Side-chain replacements in a nanobody against a methyltransferase domain

The nanobody covered a patch of helix and neighbouring loops on a methyltransferase domain-containing protein, a surface where hydrophobic side chains lay among polar and charged ones. Every structure and binding outcome described here came from computation, and none was measured.

Target sequence: MLVDTSSRSNAAELMDNFDLKGEILIDALNKIAKINQLLGGNQITIKGIKELIKNHKFNGPLKIADLGCGNGDMLRKVKAFALKQGLSVELTGIDANPFTIEQAKKQSAGDPDIRYKTIDIFEQTEQADEYDVILCTLTLHHFKDHEILLLLHRLHQQSHLGIVINDLHRSKIAYYLFKVICFLFQLNEMSRQDGLTSILRGFKRKDLELFSVKLGIKTYLIKWKWAFRYQWIIRTYEQR

Starting binder: EVQLVESGGGLVQAGGSLRLSCVASGITIGKRILAWYRQPPGNERDWVATIAENIILYADSVKGRFTVSRDNAKNTLYLQMNSLEPEDTATYYCWDSKKKIWGQGTLVTVSS

The predicted pose of the binder on its target:
Amino acid sequence: MLVDTSSRSNAAELMDNFDLKGEILIDALNKIAKINQLLGGNQITIKGIKELIKNHKFNGPLKIADLGCGNGDMLRKVKAFALKQGLSVELTGIDANPFTIEQAKKQSAGDPDIRYKTIDIFEQTEQADEYDVILCTLTLHHFKDHEILLLLHRLHQQSHLGIVINDLHRSKIAYYLFKVICFLFQLNEMSRQDGLTSILRGFKRKDLELFSVKLGIKTYLIKWKWAFRYQWIIRTYEQR
Amino acid sequence: EVQLVESGGGLVQAGGSLRLSCVASGITIGKRILAWYRQPPGNERDWVATIAENIILYADSVKGRFTVSRDNAKNTLYLQMNSLEPEDTATYYCWDSKKKIWGQGTLVTVSS
Repeated sequence: MLVDTSSRSNAAELMDNFDLKGEILIDALNKIAKINQLLGGNQITIKGIKELIKNHKFNGPLKIADLGCGNGDMLRKVKAFALKQGLSVELTGIDANPFTIEQAKKQSAGDPDIRYKTIDIFEQTEQADEYDVILCTLTLHHFKDHEILLLLHRLHQQSHLGIVINDLHRSKIAYYLFKVICFLFQLNEMSRQDGLTSILRGFKRKDLELFSVKLGIKTYLIKWKWAFRYQWIIRTYEQR
Repeated sequence: EVQLVESGGGLVQAGGSLRLSCVASGITIGKRILAWYRQPPGNERDWVATIAENIILYADSVKGRFTVSRDNAKNTLYLQMNSLEPEDTATYYCWDSKKKIWGQGTLVTVSS
């Protein structure tokens, strides 16, 4: 009767298809951005950035990358935050889907501080770009555990200050609340299944702690945040 | 053209050892993220191990028993499998992350 949340689901989502194109992708990207904004999810990531930079002096612009940037909504929010704080920034959005990057460029047109790159994170490059802070918002749950381990290993090497992860809590309560919301607002079957699958691919605290142990990551914070999110802040500067 | 050719599979009794080889052409393996996967009969491919320049990761089911290594001079990726169990029976595949290319596979059968 009750859904099984003892381990992470391996079920596929439509958003896991890097070749997905067209109006369906555009609608999904815009809905994801709007839902994240309405639930205050962008503040979870922004507070993580504040934590990483709070005792650090910068001689130039703060370099921030957003892995799995979607339509660029998080980076545009980070730019707004930076303007309010008087911070100079260089913002880079990274996504494996070239159509997604095209949409992000359109929605960020005219901002010289925001750039986008189409990169499959599992491809090797001769010279990986380095950043001060790397963001991973609602992205990590799309990957299998071993892919997460490889991804985090690489991001750890690419970041000078740290990584801010903001992702879903795998919870029976969240699962059934989302089902009720889908019924009440009559969301289409594809959106309902993708949302339920995303929750089941989400994390418990023990999952994130195990990833840290397997990677030898010693300096990190894990906090639960409403609505059914984990904020995972990994500091990389203490390992030098 | 990138090609990956696995070899070294066969029949072995439980507790035995095998070493699989994956010979690469068209790439230099020392700079690549490469992986071993296995497909048990009638099942999906399961991840076994990944080797990158600075890290090697193993599935929990094989950790301590399997060892990945590479020989850059021979452009060959190895999988040393020790303490084999019947559950290790599968077709083993080498995979290149950049080109997303699989080898043809090599069958390993572990008898009880």

At the start, all three of the binder's recognition loops (CDRs) met this patch. In CDR1, Ile33 rested against the target's Phe122, Gln124 and Leu150. In CDR2, Ile55 and Leu57 lay along the target helix bearing Leu149, Leu150 and His153. In CDR3, Lys98 and Lys100 reached the target's acidic Glu123 and Asp120, respectively.

Trial 1 introduced I33A+N54G+K98R, and the design was predicted to bind more tightly. The binder shifted, and its small Ala33 only grazed the target's Leu150 and Arg154, giving up the isoleucine's packing. Gly54 in CDR2 stayed marginal, like the asparagine before it, and Arg98 kept the contact with the target's Glu123. Less bulk may have let the binder settle better, but no replacement could be credited alone. This became the running best.

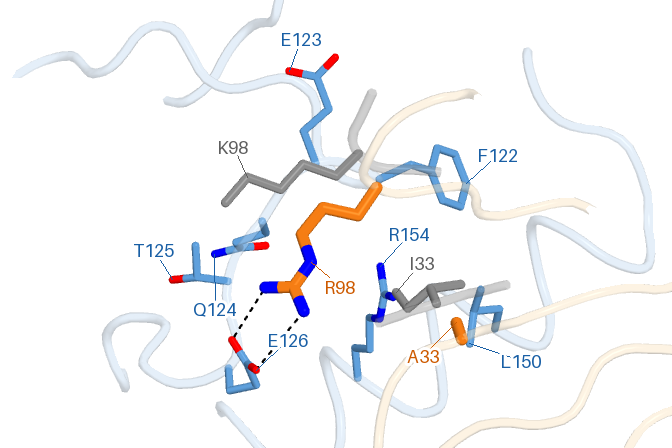
I33A and K98R near the target's Phe122, Glu123, Gln124 and Leu150, with old side chains gray, new ones orange and target residues blue. Throughout, dashed lines are the polar contacts of just the one model drawn; the text goes by what most predictions agree on, which may be fewer bonds.

In trial 2, I55V+L57I+R98K made the modelled interaction much weaker. The binder's Ile55, Leu57 and Arg98 had leaned on the target's His153, Leu149 and Glu123, respectively. The variant could not be placed reliably, so there were no new contacts to explain why such conservative replacements cost so much. The running best stood.

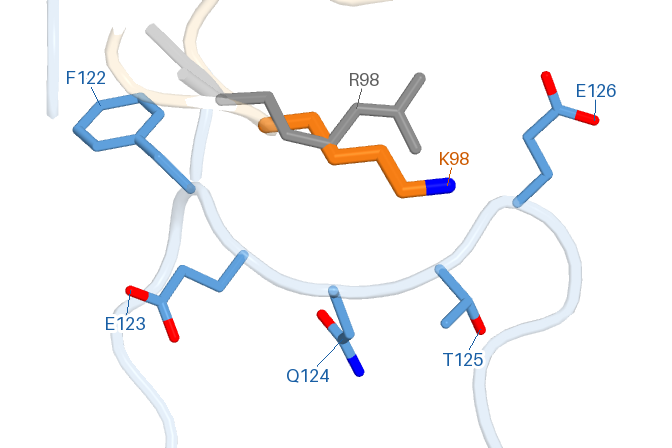
R98K beside the target loop from Phe122 to Glu126.

Trial 3, E53F+I56T+R98K, was predicted to improve binding. In CDR2, Glu53 had made a backbone hydrogen bond with the target's His153, whereas Phe53 nestled among the target's Phe122, Glu123, Gln124, Leu150 and Arg154. An aromatic ring plausibly suited this partly hydrophobic junction of loop and helix. Binder position 56 made no lasting contact before or after, while Lys98 formed a salt bridge with the target's Glu123.

Elsewhere, the binder's Lys31 and Ala33 gained backbone-to-backbone hydrogen bonds with the target's Gln124 and Phe122, and its Thr50 bonded to the target's His146. Phe53 seemed the likeliest contributor, though it was not tested alone. All three replacements were carried forward.

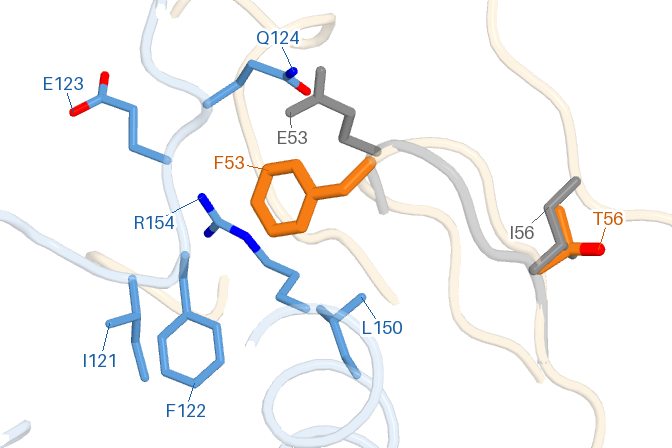
E53F and I56T, with the old binder laid onto the new pose, and the target's Phe122, Gln124, Leu150 and Arg154.

For A35N+S97D+K98Y in trial 4, the predicted effect was strongly negative. Ser97 in CDR3 had hydrogen-bonded to the target's Glu147, and aspartate put a negative charge beside that acid, probably repelling it. The binder's Tyr98 offered the target's Glu123 a hydrogen bond in place of a salt bridge, and its Arg32 also lost a salt bridge to that glutamate. Binder position 35 still only brushed the target's His146, which lost its bond to the binder's Thr50. Nothing was kept.

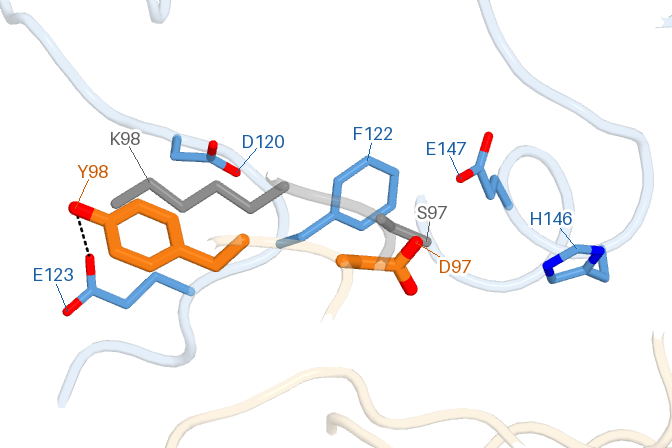
K98Y and S97D near the target's Asp120, Phe122, Glu123 and Glu147.

Trial 5 combined T50V+F53I+W95K and was predicted to bind far worse. Valine lacked the hydroxyl with which the binder's Thr50 had engaged the target's His146, and isoleucine removed the ring at binder position 53. Trp95 in CDR3 had lain against the target's Lys144 and hydrogen-bonded to its Glu147. No dependable complex emerged to separate these losses, and the variant was dropped.

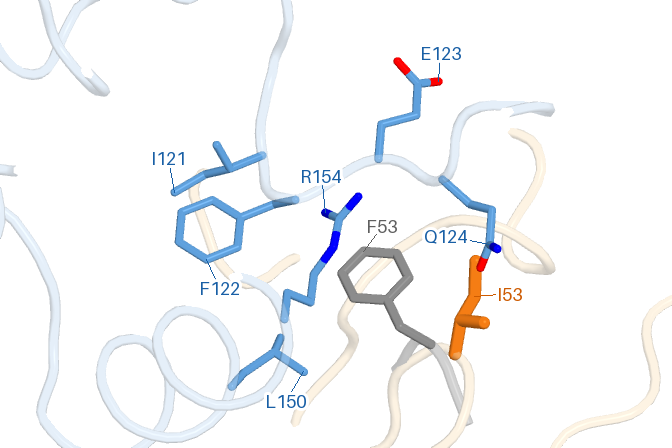
F53I, with the variant laid onto the earlier design's pose, among the target's Phe122, Gln124, Leu150 and Arg154.

In trial 6, A33P alone was predicted to impair binding severely. The binder's Pro33 still touched the target's Phe122, but the backbone hydrogen bond was gone. Proline has no amide hydrogen to donate and restricts the backbone, which may explain why the disturbance spread: the binder's Lys31 lost its bond to the target's Gln124, and its Arg32 lost the salt bridge to the target's Glu123. Alanine stayed.

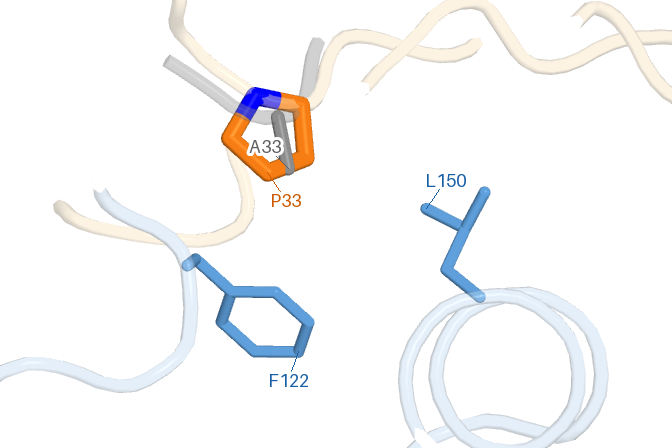
A33P beside the target's Phe122 and Leu150.

With K31R+F53Q+K98R in trial 7, the modelled interaction got much weaker. The binder's Arg31 preserved the backbone bond to the target's Gln124 and also touched its Thr125, while Arg98 in CDR3 formed salt bridges with the target's Asp120 and Glu123. The binder's Gln53, however, retained only Gln124 among the ring's target neighbours. Lost hydrophobic packing was the likeliest cause, and the running best was unchanged.

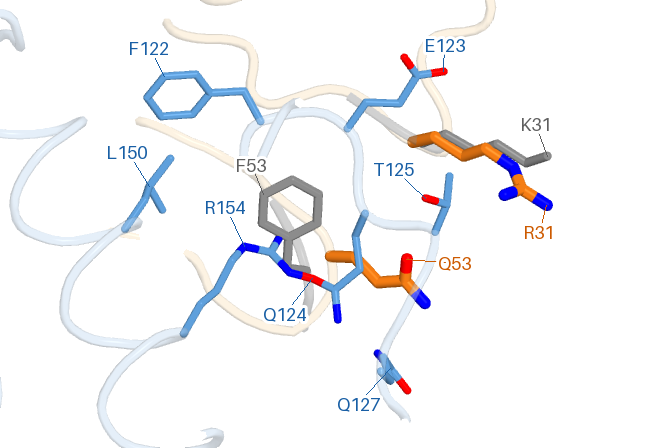
F53Q and K31R near the target's Phe122, Gln124, Thr125 and Leu150.

Trial 8 made the single replacement K100Y, and the design was predicted to bind much more weakly. Lys100 in CDR3 had rested against the target's Asp16, and the tyrosine variant had no trustworthy placement. A flexible, positive side chain may have suited that acidic neighbour better than a rigid ring, although the old contact hardly explained so large a loss. Lysine was retained.

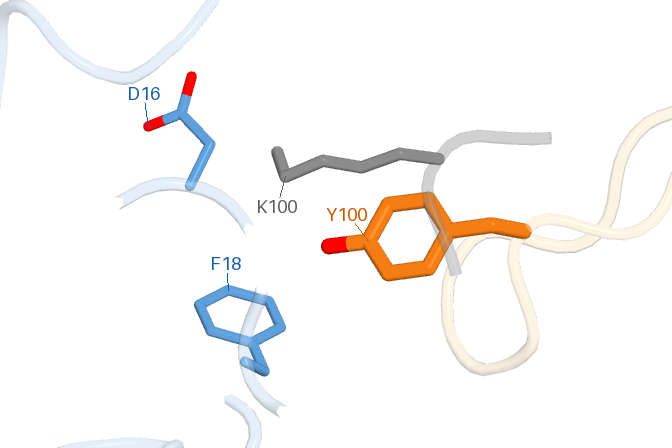
K100Y with the target's Asp16 and Phe18.

Trial 9, A33L+T50D+F53Y, had a large negative predicted effect. The binder moved, and its Leu33 touched the target's Phe122 and Leu150 without alanine's backbone bond. Its Asp50 still hydrogen-bonded to the target's His146, but its Tyr53 merely skimmed the target's Gln124 and His153. The Lys31 backbone bond and Arg32 salt bridge in CDR1 disappeared too. Either leucine's bulk or tyrosine's hydroxyl could have spoiled the fit, and the set was discarded.

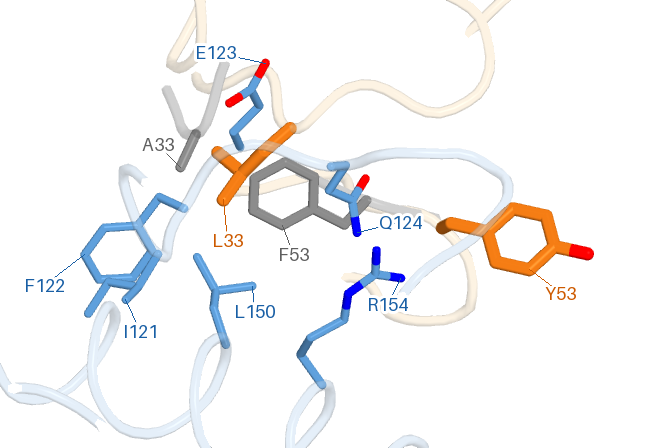
F53Y and A33L among the target's Phe122, Gln124, Leu150 and Arg154.

In trial 10, L57M+S97K+K99N was predicted to impair binding greatly. The new contacts looked attractive: the binder's Met57 reached the target's Leu150 as well as Leu149, and its Lys97 traded serine's hydrogen bond for a salt bridge with the target's Glu147. Binder position 99 still had no stable partner. Yet the binder's Ala33 and Thr50 lost their hydrogen bonds, suggesting that making room for longer side chains disturbed the interface elsewhere. The running best remained.

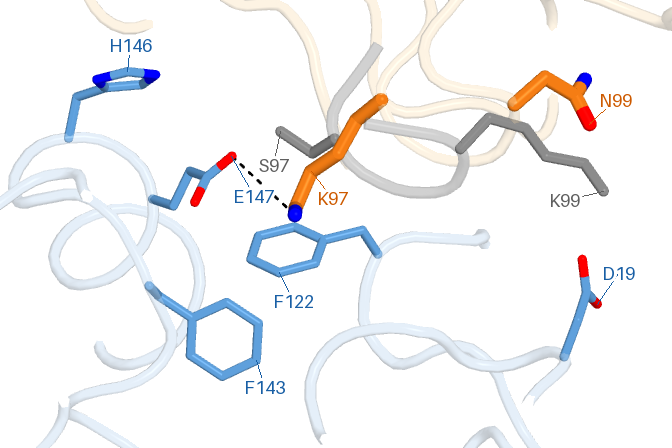
S97K and K99N with the target's Phe122, Phe143 and Glu147.

Trial 11 restored starting residues through A33I+F53E+G54N, and the modelled interaction became far weaker. In a shifted pose, the binder's Ile33 met the target's Leu150 and Arg154 instead of bonding to its Phe122. In CDR2, Glu53 found no consistent partner and Asn54 made only glancing contact. The binder's Lys31 and Arg32 again lost their bonds to the target loop, consistent with Ala33 and Phe53 jointly supporting that arrangement. The reversions were not kept.

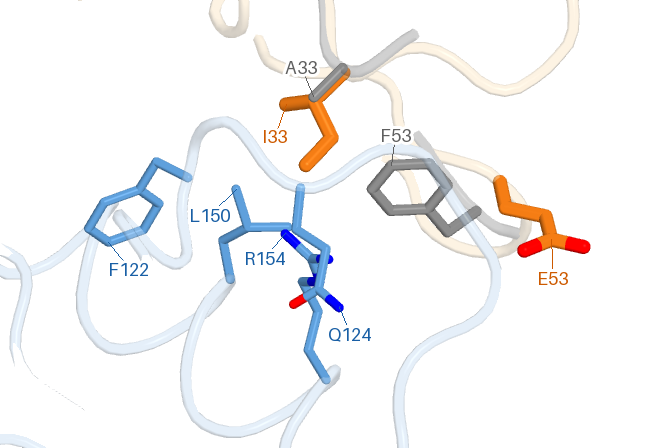
F53E and A33I, with the old binder laid onto the new pose, near the target's Phe122, Gln124, Leu150 and Arg154.

Carrying A52G+F53Q+K98R, the design in trial 12 was predicted to bind worse. In CDR2, Gly52 gave up most of alanine's contact with the target's Leu150, and Gln53 again reached only the target's Gln124. The binder's Arg98 paired with the target's Asp120 instead of Glu123. The loss was milder than in trial 7, which shared F53Q+K98R, so A52G may have helped or K31R may have hurt. The running best held.

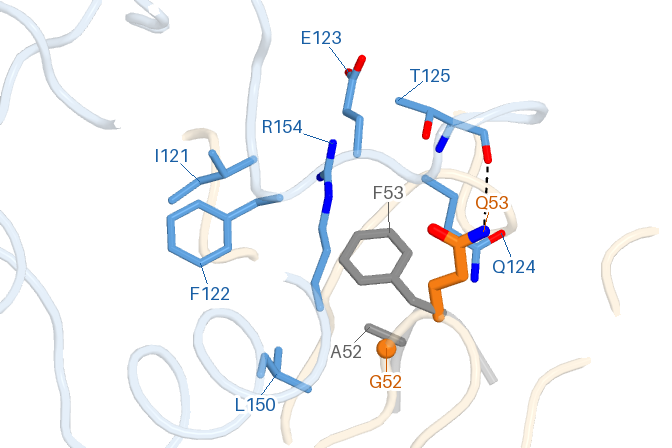
F53Q and A52G near the target's Phe122, Gln124, Leu150 and Arg154.

For trial 13, I55Q+S97H+K98Y, the predicted effect was sharply negative. The binder's Ile55 had covered the target's Leu150 and His153, while its Ser97 and Lys98 had bonded to the target's Glu147 and Glu123. With no credible bound arrangement to inspect, lost hydrophobic contact, crowding and lost charge all remained possible causes. None of the replacements survived.

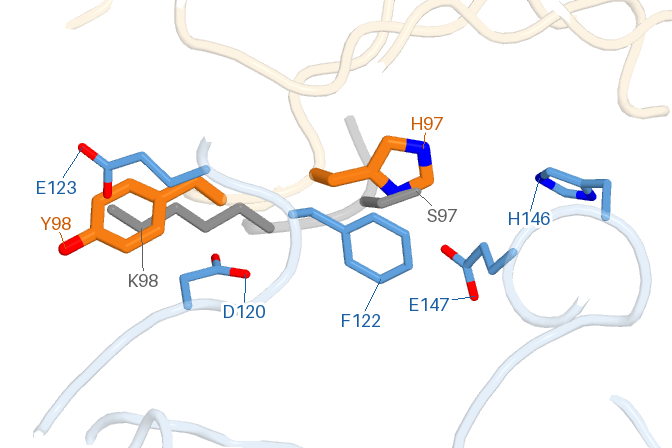
S97H and K98Y with the target's Asp120, Phe122, Glu123 and Glu147.

Trial 14 made A52G by itself, and the design was predicted to bind better. The binder's Ala52 had pressed against the target's Leu150, which glycine scarcely reached, so the contacts did not explain the gain. Removing the methyl group or freeing the backbone may have helped CDR2 seat the adjacent Phe53. Gly52 joined the running best.

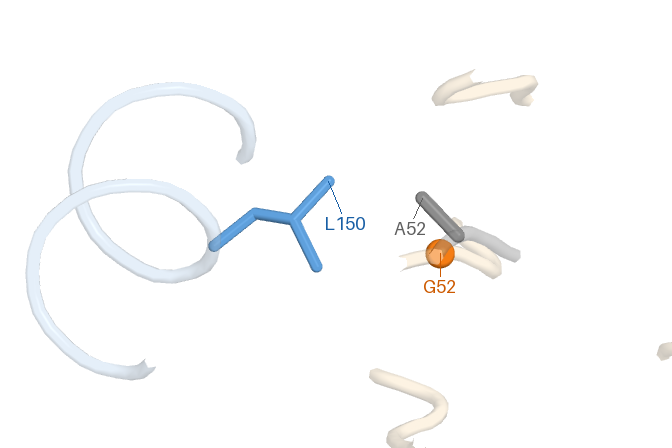
A52G beside the target's Leu150.

In trial 15, A33V+G52N+S97Y was predicted to bind far more weakly. Each replacement enlarged a small binder residue: Ala33 had faced the target's Phe122, Gly52 its Leu150, and Ser97 its Phe122 and Glu147. Crowding was a reasonable inference, but the variant's position was too uncertain to confirm it, and the set was dropped.

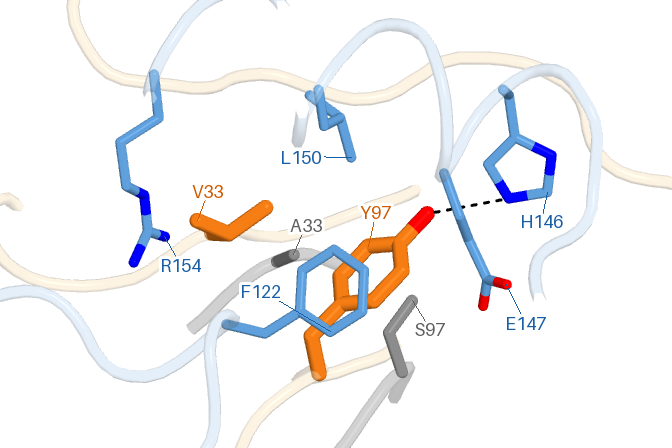
S97Y and A33V near the target's Phe122, Glu147 and Leu150.

The overall best was the design from trial 14, which differed from the start by I33A+A52G+E53F+N54G+I56T. It was predicted to bind much more tightly than the starting nanobody, with a confidently modelled interface.

Final binder: EVQLVESGGGLVQAGGSLRLSCVASGITIGKRALAWYRQPPGNERDWVATIGFGITLYADSVKGRFTVSRDNAKNTLYLQMNSLEPEDTATYYCWDSKKKIWGQGTLVTVSS

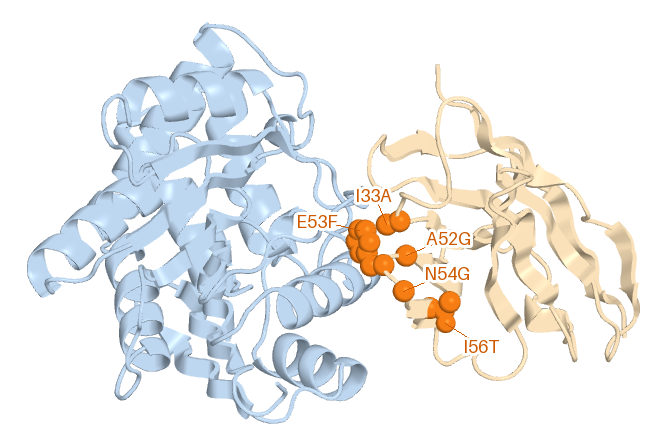
The whole final complex, with the target pale blue, the binder pale orange and the side chains that differ from the start as orange spheres.

The predictions favored a binder that fitted closely against the target loop from Phe122 to Gln124. In CDR1, this meant backbone hydrogen bonds from Lys31 and a small Ala33. In CDR2, it meant phenylalanine at position 53, flanked by glycines and lodged between that loop and the target's Leu150 and Arg154, with hydrophobic Ile55 and Leu57 of the binder covering the helix. Around this core, the binder's Tyr37 and Thr50 hydrogen-bonded to the target's His146, and its Trp95 and compact Ser97 to the target's Glu147. Positive side chains at binder positions 31, 32 and 98 complemented the target's Glu126 and Glu123.

Single replacements in the binder supported glycine at position 52 and argued against proline at 33 and tyrosine at 100. Combined replacements argued, less directly, against larger residues at 33, polar or aliphatic substitutes for Phe53, and acidic or bulky residues at 97. Above all, the predictions favored preserving the backbone pairing and aromatic packing at the target's Phe122, even over variants that offered new salt bridges elsewhere.